# A minibinder for a nuclear transport factor 2 family protein

An arginine stands out on a helix of the target, a nuclear transport factor 2 family protein from *Tomitella gaofuii*. It offers a partner both a charged tip and a long hydrocarbon stem. A glutamine lies one turn away, and leucines, prolines and a methionine form a nonpolar surface nearby.

Target sequence: MTSEVIDVLTSAPQDQCHPPNHRQGSDTQEDTMTANAPENTADAIEPGLRRLTEDYIAAWNATDPGVRRMLVDRVWSVDGTYTDPLCDAVGRDAIDTAIAAMQGRLRAQLPGHRFILLEGPDAHHHQLRFRWGFRAGTAEPVIVGSDVAMRDVDGKLTTVLGFLDRVPG

Starting binder sequence: SDLAAFESLDARNHSARSRRGMIRFLRFLARLARAQIAKSGGKDKEERAFLAILERKLREFLAVDREESR

Predicted starting complex, target first:
Amino acid sequence: MTSEVIDVLTSAPQDQCHPPNHRQGSDTQEDTMTANAPENTADAIEPGLRRLTEDYIAAWNATDPGVRRMLVDRVWSVDGTYTDPLCDAVGRDAIDTAIAAMQGRLRAQLPGHRFILLEGPDAHHHQLRFRWGFRAGTAEPVIVGSDVAMRDVDGKLTTVLGFLDRVPG
Amino acid sequence: SDLAAFESLDARNHSARSRRGMIRFLRFLARLARAQIAKSGGKDKEERAFLAILERKLREFLAVDREESR
């Protein structure tokens, strides 16, 4: 029902390379940034977080029902919940139904639009947050939302709480 | 059904900010539904039913927003 799905692939890959911007002569700042990204930042040390967020977004973009359900089962715990301004779903069956319903309505009306990751994921302890958009190509997103989520010890989502940050109009 | 979540929306479960965001979103969805109905020459019964739900919920949200903004 809600538009809190993300097309991670468009914005995610942050490959670190070198450097900076800048010139060289220097640059401790580039090294400092790498050195100042301690192992315990979720993005730096937890590749599973990136995959989880990518699979979450892929579930919202999957048009094949079997693929969508497989992604829901991979991402969510059995008793996981999903709540946004439009719906409150408990369990994988209800979550899959809610995603299918909203995705279908939005895609029918806005062909070529996809959910994408705009910011994050950002995480600490057993929780994470990210911001997503719904857009065509590289255009400005017509919908932007923010999700906060909790994970169990197996890394699956037990709770997702969604908010809409921007809608058309 | 896929319309059940919209039918169950309750404006009183929202803060003023969330309710105003939902008002904008419901207007957006209604614009899309109207465009789809127009493309079908008015014959898309499912989309007309959806639009009716959206318009009713939009009126309910607007009424609560006015009441709670005082």

Nothing here comes from an assay: the structures and all effects on binding are a model's predictions.

The binder has 70 residues, so any higher number belongs to the target. At the start, Phe6, Leu9, His14, Met22 and Phe25 gather around the target loop bearing Pro85 and Leu86. Phe28 and Leu32 meet target Leu110, while Asp2, Glu47 and Phe50 face the arginine and glutamine, Arg105 and Gln109. Each design below makes one mutation in the running best and is compared with it.

## 1. Phe6Gln

Phe6, in the binder's first helix, rests against target Leu86 and Met102. With glutamine in its place, the binder is predicted to underperform the running best by a wide margin, and the starting design stays.

The mutant cannot be placed on the target with confidence. A flexible polar amide is probably a poor substitute for a ring that covers two hydrophobic side chains.

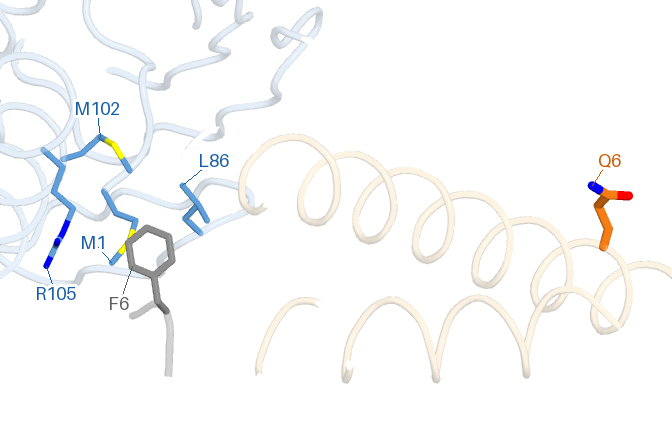
Phe6Gln laid onto the earlier pose, with the old side chain in gray, the new one in orange, and target residues including Leu86, Met102 and Arg105 in blue. Only one of the repeated predictions is pictured each time, with dashes for its possible hydrogen bonds; the text counts only contacts that most of the models share.

## 2. Ala5Pro

Ala5, also in the first helix, only grazes target Leu86 and Cys87. Predicted affinity improves after Ala5Pro, and this design becomes the running best.

The proline settles against target Ala101. Its ring adds nonpolar surface, and its restricted backbone may steady the start of the helix, where proline is usually well tolerated.

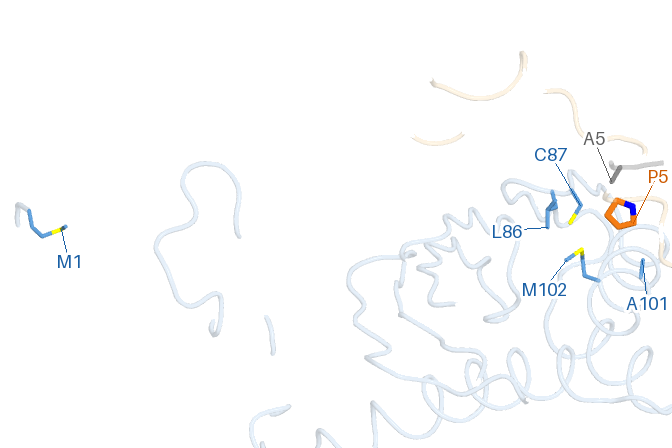
Ala5Pro near target Leu86, Cys87, Ala101 and Met102.

## 3. Asp2Leu

Asp2, in the binder's opening loop, touches target Ala101 and forms a salt bridge with Arg105. The call for Asp2Leu is that modelled binding is about flat, so aspartate stays.

Leucine keeps the Ala101 contact, but Arg105 loses its salt bridges to binder Asp2 and Glu46 and its contact with Phe6. Binder Phe25 meanwhile reaches target Leu86. Nonpolar contact may be making up for the lost charge pairs.

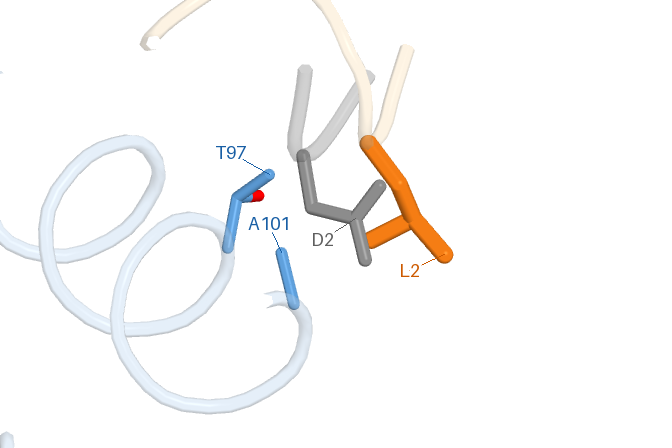
Asp2Leu beside target Thr97 and Ala101, with the old binder laid onto the new pose.

## 4. Leu29Tyr

Leu29, in the second helix, makes only glancing contact with target Gln109. Leu29Tyr gives a far worse binder in the prediction and is dropped.

The tyrosine lies against target Met102 and Leu106 and hydrogen-bonds to the Met102 backbone. However, the binder shifts, and although its Gln36 gains a hydrogen bond to Gln109, Pro5 leaves Ala101, Phe6 leaves Arg105 and Leu32 leaves Leu110. The larger ring appears to make room for itself at the expense of the existing fit.

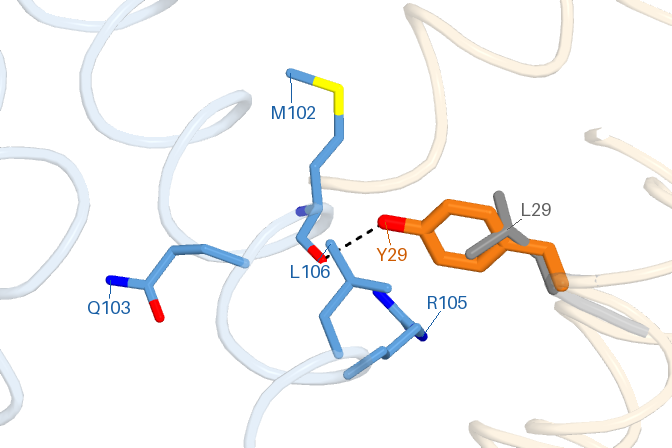
Leu29Tyr with target Met102, Gln103, Arg105 and Leu106, the old binder superimposed on the new pose.

## 5. His14Val

His14, in the loop between the first two helices, leans on target Pro85 and hydrogen-bonds to its backbone. His14Val seems to hurt predicted binding badly, and histidine is retained.

Valine makes no lasting contact with the target. Elsewhere, binder Pro5 trades Ala101 for Cys87, and Phe6 and Glu46 release Arg105. The short side chain cannot form a hydrogen bond, and that bond plausibly helps hold the binder in register.

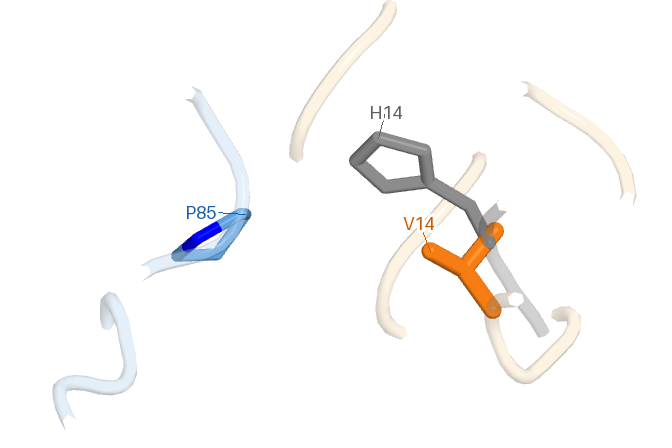
His14Val and target Pro85.

## 6. Leu3Ala

Leu3, in the opening loop, just brushes target Arg105. With alanine here, the binder is expected to perform like the running best, and the mutation is not carried forward.

Alanine has no persistent target contact, and the salt bridge from binder Glu46 to Arg105 lapses. The leucine's bulk apparently contributes little.

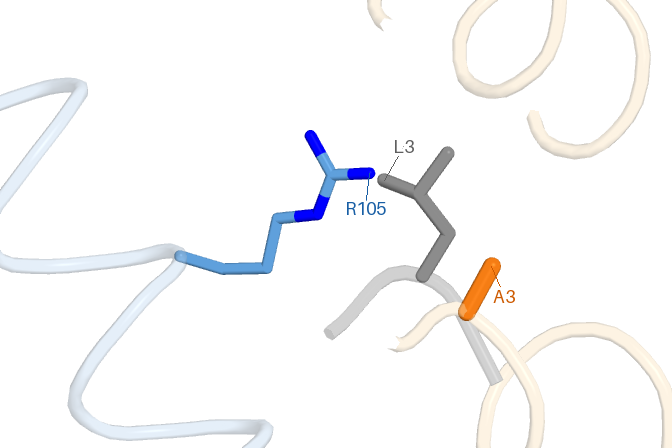
Leu3Ala and target Arg105.

## 7. Phe50Ile

Phe50, in the third helix, lies across target Arg105 and Gln109. Computed affinity is reduced after Phe50Ile, so phenylalanine stays.

Isoleucine still meets Arg105 but no longer Gln109. Binder Asp2 also parts from Ala101, and Glu46 from Arg105. A branched side chain probably covers these long target residues less well than a flat ring, and it offers no polar interaction in return.

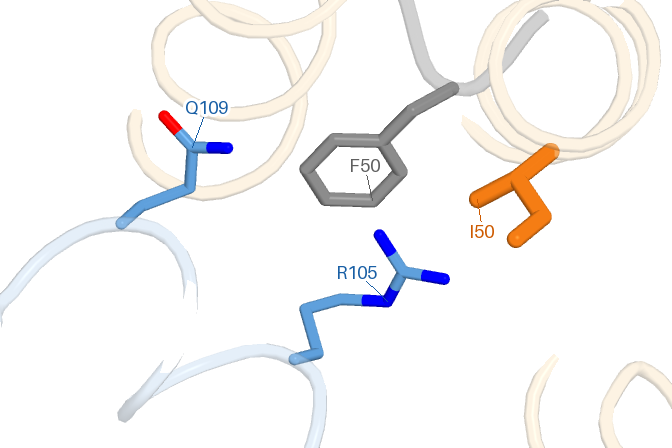
Phe50Ile with target Arg105 and Gln109.

## 8. Phe50Asp

The same ring over Arg105 and Gln109 now gives way to a small acidic side chain. For Phe50Asp, the prediction is that binding stays roughly level, and the running best is unchanged.

Aspartate touches Arg105 and forms a salt bridge with it. The pose moves, bringing binder Phe25 and Leu29 onto Met102 and Leu32 onto Leu106, while Asp2 and Pro5 lose Ala101 and Phe6 loses Met102. The charge pair and the new second-helix contacts may together offset those losses.

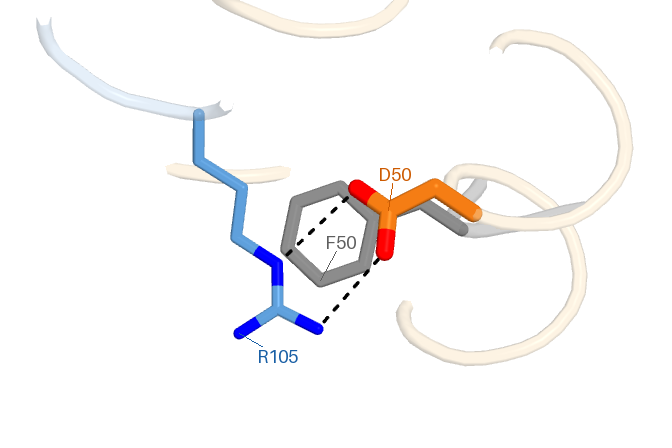
Phe50Asp and target Arg105, with the old binder laid onto the new pose.

## 9. Ala33His

Ala33, in the second helix, sits just within reach of target Gln109. Ala33His makes a worse binder by prediction and is set aside.

Histidine makes fuller contact with Gln109, while binder Phe6 loses touch with Arg105. These changes do not clearly explain the result, though a bulky polar ring may be awkward to accommodate here.

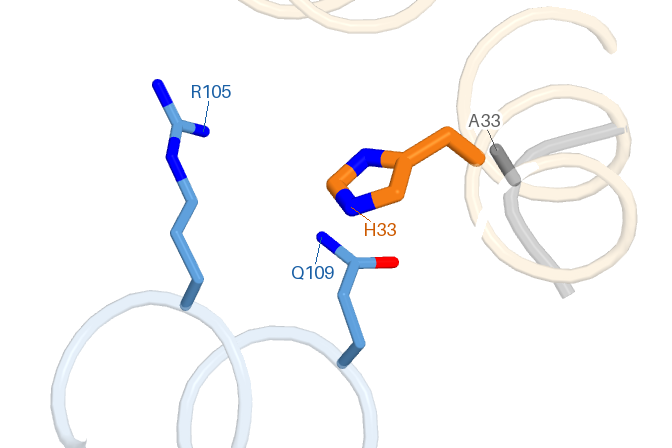
Ala33His near target Arg105 and Gln109.

## 10. Pro5Asp

Pro5, acquired in the second design, rests on target Ala101. Replacing it with aspartate appears to weaken modelled binding, so proline remains.

Aspartate only skims Leu86 and Ala101. Binder Phe25 gains Leu86, but Phe6 and Glu46 both let go of Arg105. A carboxylate probably suits this nonpolar patch poorly, and any backbone restraint from proline is gone too.

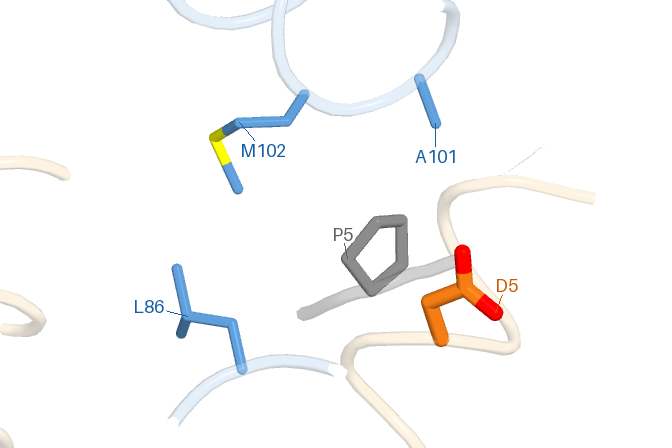
Pro5Asp with target Leu86, Ala101 and Met102.

## 11. Phe25Tyr

In the running best, Phe25 of the second helix nestles against target Ile143, Val167 and Pro168. With tyrosine, the binder is predicted to fall short of the running best, and the mutation is discarded.

Tyrosine keeps those partners and adds Leu86 and Leu164, while binder Phe6 loses Arg105. The only chemical addition is a hydroxyl, which likely pays a price for leaving water to sit among hydrocarbons. Touching more of the target need not mean suiting it better.

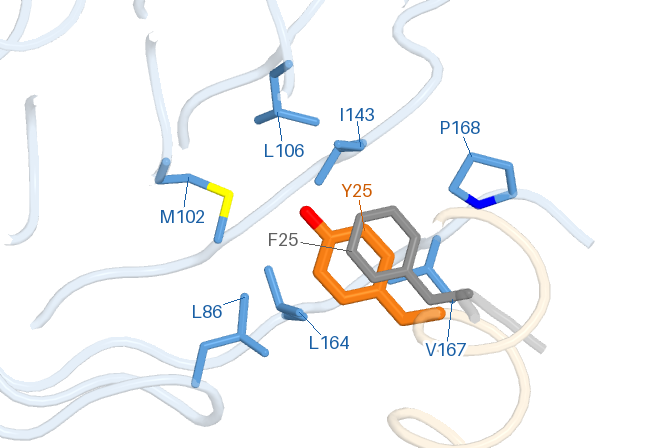
Phe25Tyr among target residues including Leu86, Ile143, Leu164, Val167 and Pro168.

## 12. Phe28Pro

Phe28, midway along the second helix, contacts target Leu110 and Pro168. Predicted affinity falls sharply after Phe28Pro, and the running best stands.

No reliable bound arrangement emerges. Proline removes the aromatic ring and also interrupts backbone hydrogen bonding inside a helix. Either could be responsible, and this design cannot separate them.

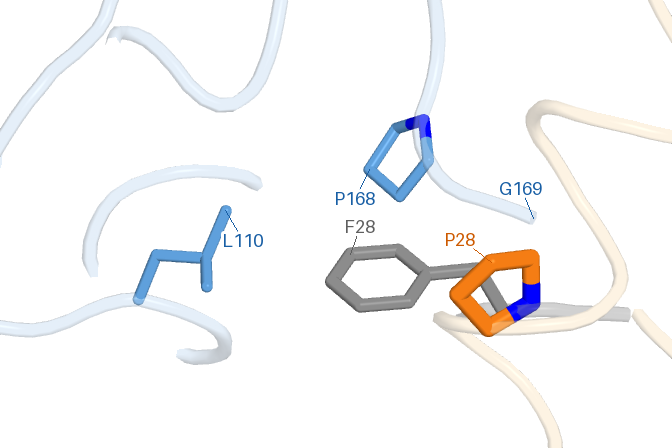
Phe28Pro laid onto the earlier pose, beside target Leu110, Pro168 and Gly169.

## 13. Phe50Gln

Phe50, which spans target Arg105 and Gln109, is now exchanged for a neutral amide. The call for Phe50Gln is that computed binding is far down, and phenylalanine is kept.

Glutamine hydrogen-bonds to Arg105, but the binder moves. Its Asp2 and Pro5 leave Ala101 and its Phe28 leaves Leu110, though Phe25 gains Leu86 and Gln36 bonds to Gln109. Taken with isoleucine and aspartate, this suggests that the position needs either a broad ring or a negative charge against the arginine. Glutamine supplies neither.

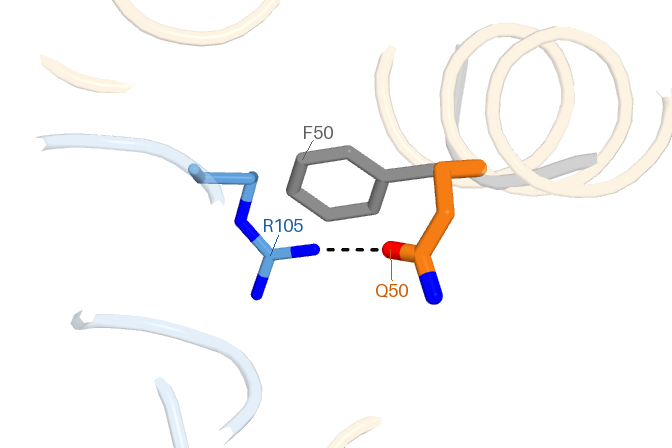
Phe50Gln and target Arg105, the old binder superimposed on the new pose.

## 14. Leu3Asn

Leu3, at the fringe of target Arg105, is replaced by a polar residue of similar size. Leu3Asn yields a better predicted binder and becomes the running best, with Pro5 retained.

Asparagine also makes only marginal contact with Arg105. Binder Pro5 gains target Cys87, and the Glu46 salt bridge to Arg105 is lost, so the contacts offer no clear explanation. Since alanine made little difference, the benefit may come from asparagine itself, perhaps through the shape of the loop entering the first helix.

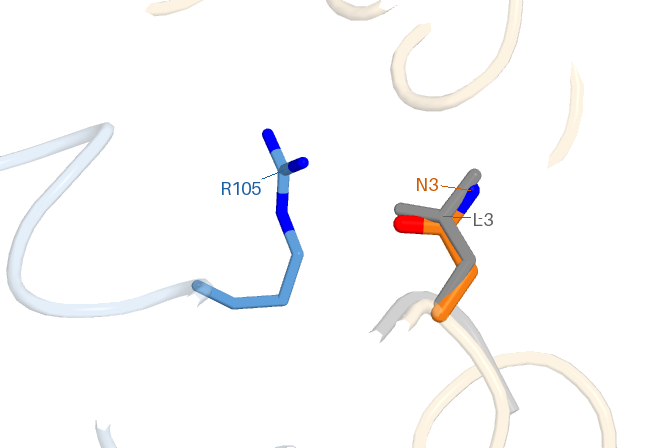
Leu3Asn and target Arg105.

## 15. Glu68Ala

Glu68, near the end of the third helix, has no stable contact with the target. Glu68Ala seems neutral for predicted binding and is not adopted.

Alanine makes no such contact either, as one would expect of a position outside the interface.

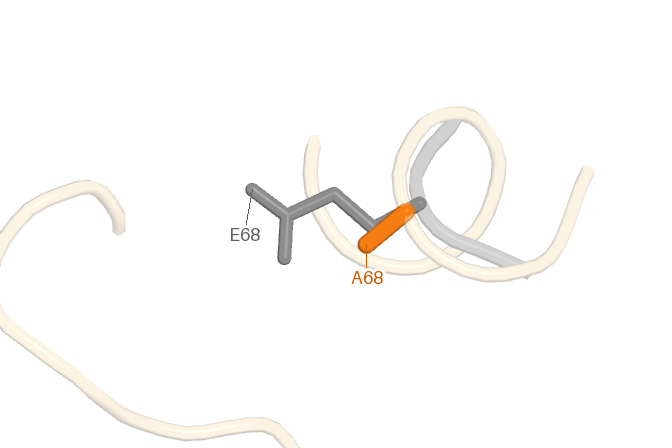
Glu68Ala, with no target residue close enough to draw.

## 16. His14Ile

His14 still lies against target Pro85 and hydrogen-bonds to its backbone. With isoleucine there, the binder is predicted to trail the running best by a long way, and histidine stays.

Isoleucine finds no lasting partner, and the pose changes. Binder Met22 reaches Pro85 and Phe25 reaches Leu86 and Leu164, but Pro5 comes away from Cys87, Ala101 and Met102. The agreement with valine suggests that branched hydrocarbons cannot replace the histidine's hydrogen bond and flat shape.

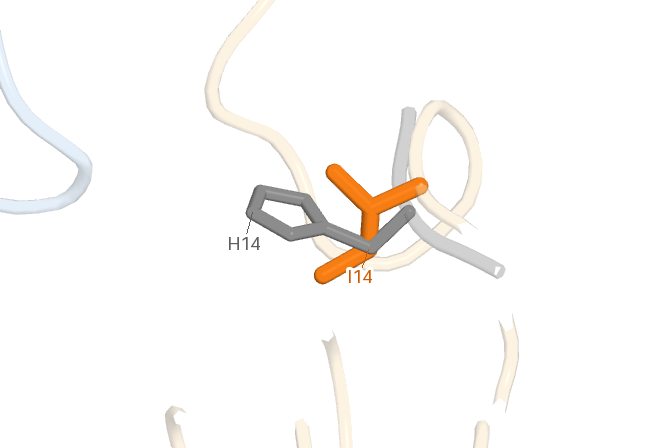
His14Ile, with the old binder laid onto the new pose and no target residue near enough to draw.

## 17. Ser1Gln

Ser1, the binder's first residue, does not consistently touch the target. Modelled affinity is essentially unchanged after Ser1Gln, so serine remains.

Glutamine extends to Arg105, while binder Pro5 loses Cys87. The changes may cancel, or a contact made from a mobile chain end may simply be worth little.

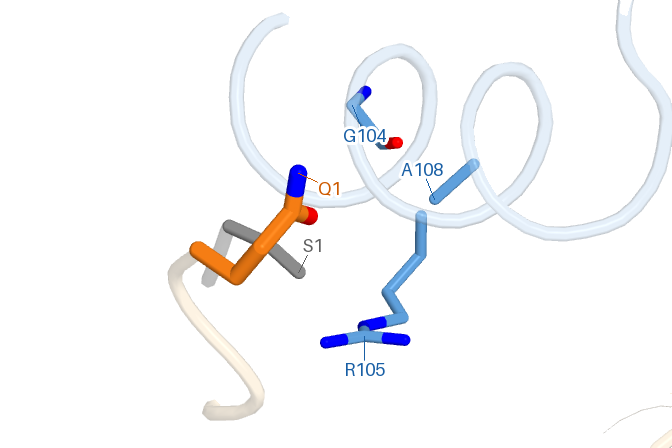
Ser1Gln near target Gly104, Arg105 and Ala108.

## 18. Phe25Leu

Phe25, seated against target Ile143, Val167 and Pro168, is changed to a smaller hydrophobic residue. For Phe25Leu, predicted binding is about flat, and the running best keeps phenylalanine.

Of those partners, leucine retains only Val167. Set beside the tyrosine result, this suggests that staying nonpolar matters more here than having a ring or covering the whole patch.

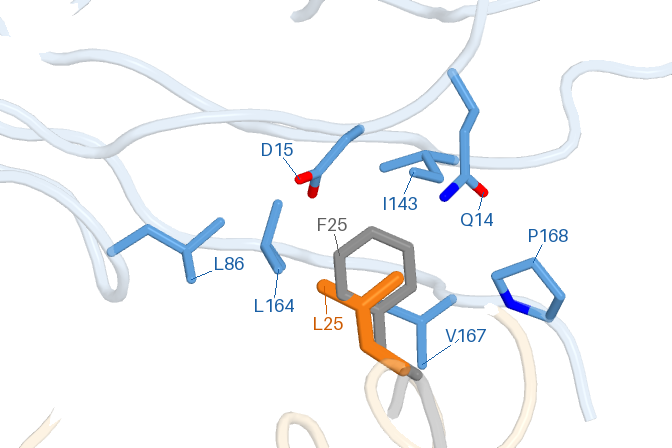
Phe25Leu among target residues including Leu86, Ile143, Leu164, Val167 and Pro168.

## 19. Glu47Gln

Glu47, in the third helix, forms a salt bridge with target Arg105 and a hydrogen bond with Gln109. Glu47Gln gives a better binder in the prediction and becomes the running best.

Glutamine preserves the hydrogen bond to Gln109, and the binder's neighbouring Glu46 takes over the salt bridge to Arg105. A plausible reading is that the adjacent glutamates were competing for one arginine, and that each position now has a partner of its own.

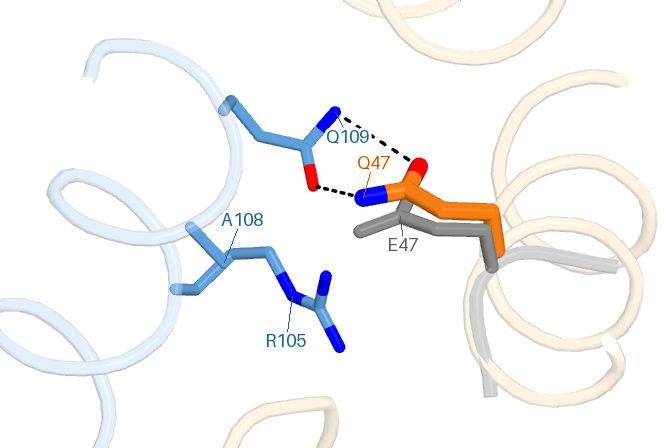
Glu47Gln with target Arg105, Ala108 and Gln109.

## The final design

The best design overall is Leu3Asn/Ala5Pro/Glu47Gln. It is predicted to bind far better than the starting design, and its interface is modelled with confidence.

Final binder sequence: SDNAPFESLDARNHSARSRRGMIRFLRFLARLARAQIAKSGGKDKEQRAFLAILERKLREFLAVDREESR

In this complex, binder Asn3 hydrogen-bonds to target Arg105, and Pro5 rests on Ala101 and Met102. Binder Gln36 bonds to the backbone of Ala108, and Arg24 lies against Gly169.

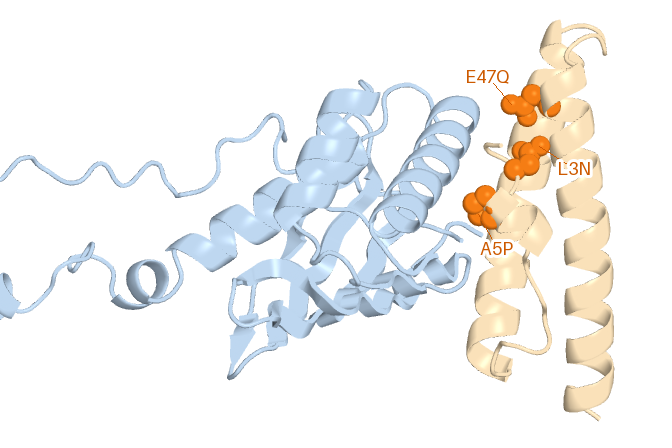
The whole final complex, with the target in pale blue, the binder in pale orange and the side chains that differ from the start as orange spheres.

## What this target wants from a binder

The predictions favor nonpolar side chains over the target's hydrophobic surface: proline at binder position 5 against Ala101, phenylalanine at 6 against Leu86 and Met102, and phenylalanine or leucine at 25 against Val167. They also favor keeping Phe28 against Leu110 and Pro168, although proline is the only alternative tried there. At Pro85, they strongly prefer His14, with its hydrogen bond to the target backbone.

Around target Arg105 and Gln109, the favored arrangement has binder Glu46 supplying the salt bridge, Gln47 the hydrogen bond and Phe50 a flat cover, with asparagine at position 3. Aspartate at 50 does about as well in a shifted pose. The changes tried at positions 1, 2 and 68 matter little.

The predictions argue against glutamine at 6, aspartate at 5 and tyrosine at 25, all of which bring polar groups to nonpolar surfaces. They also disfavor branched hydrocarbons at 14, isoleucine or glutamine at 50, proline in the middle of the second helix, and the bulkier rings tried at 29 and 33. A new contact is best judged together with what it displaces elsewhere in the interface.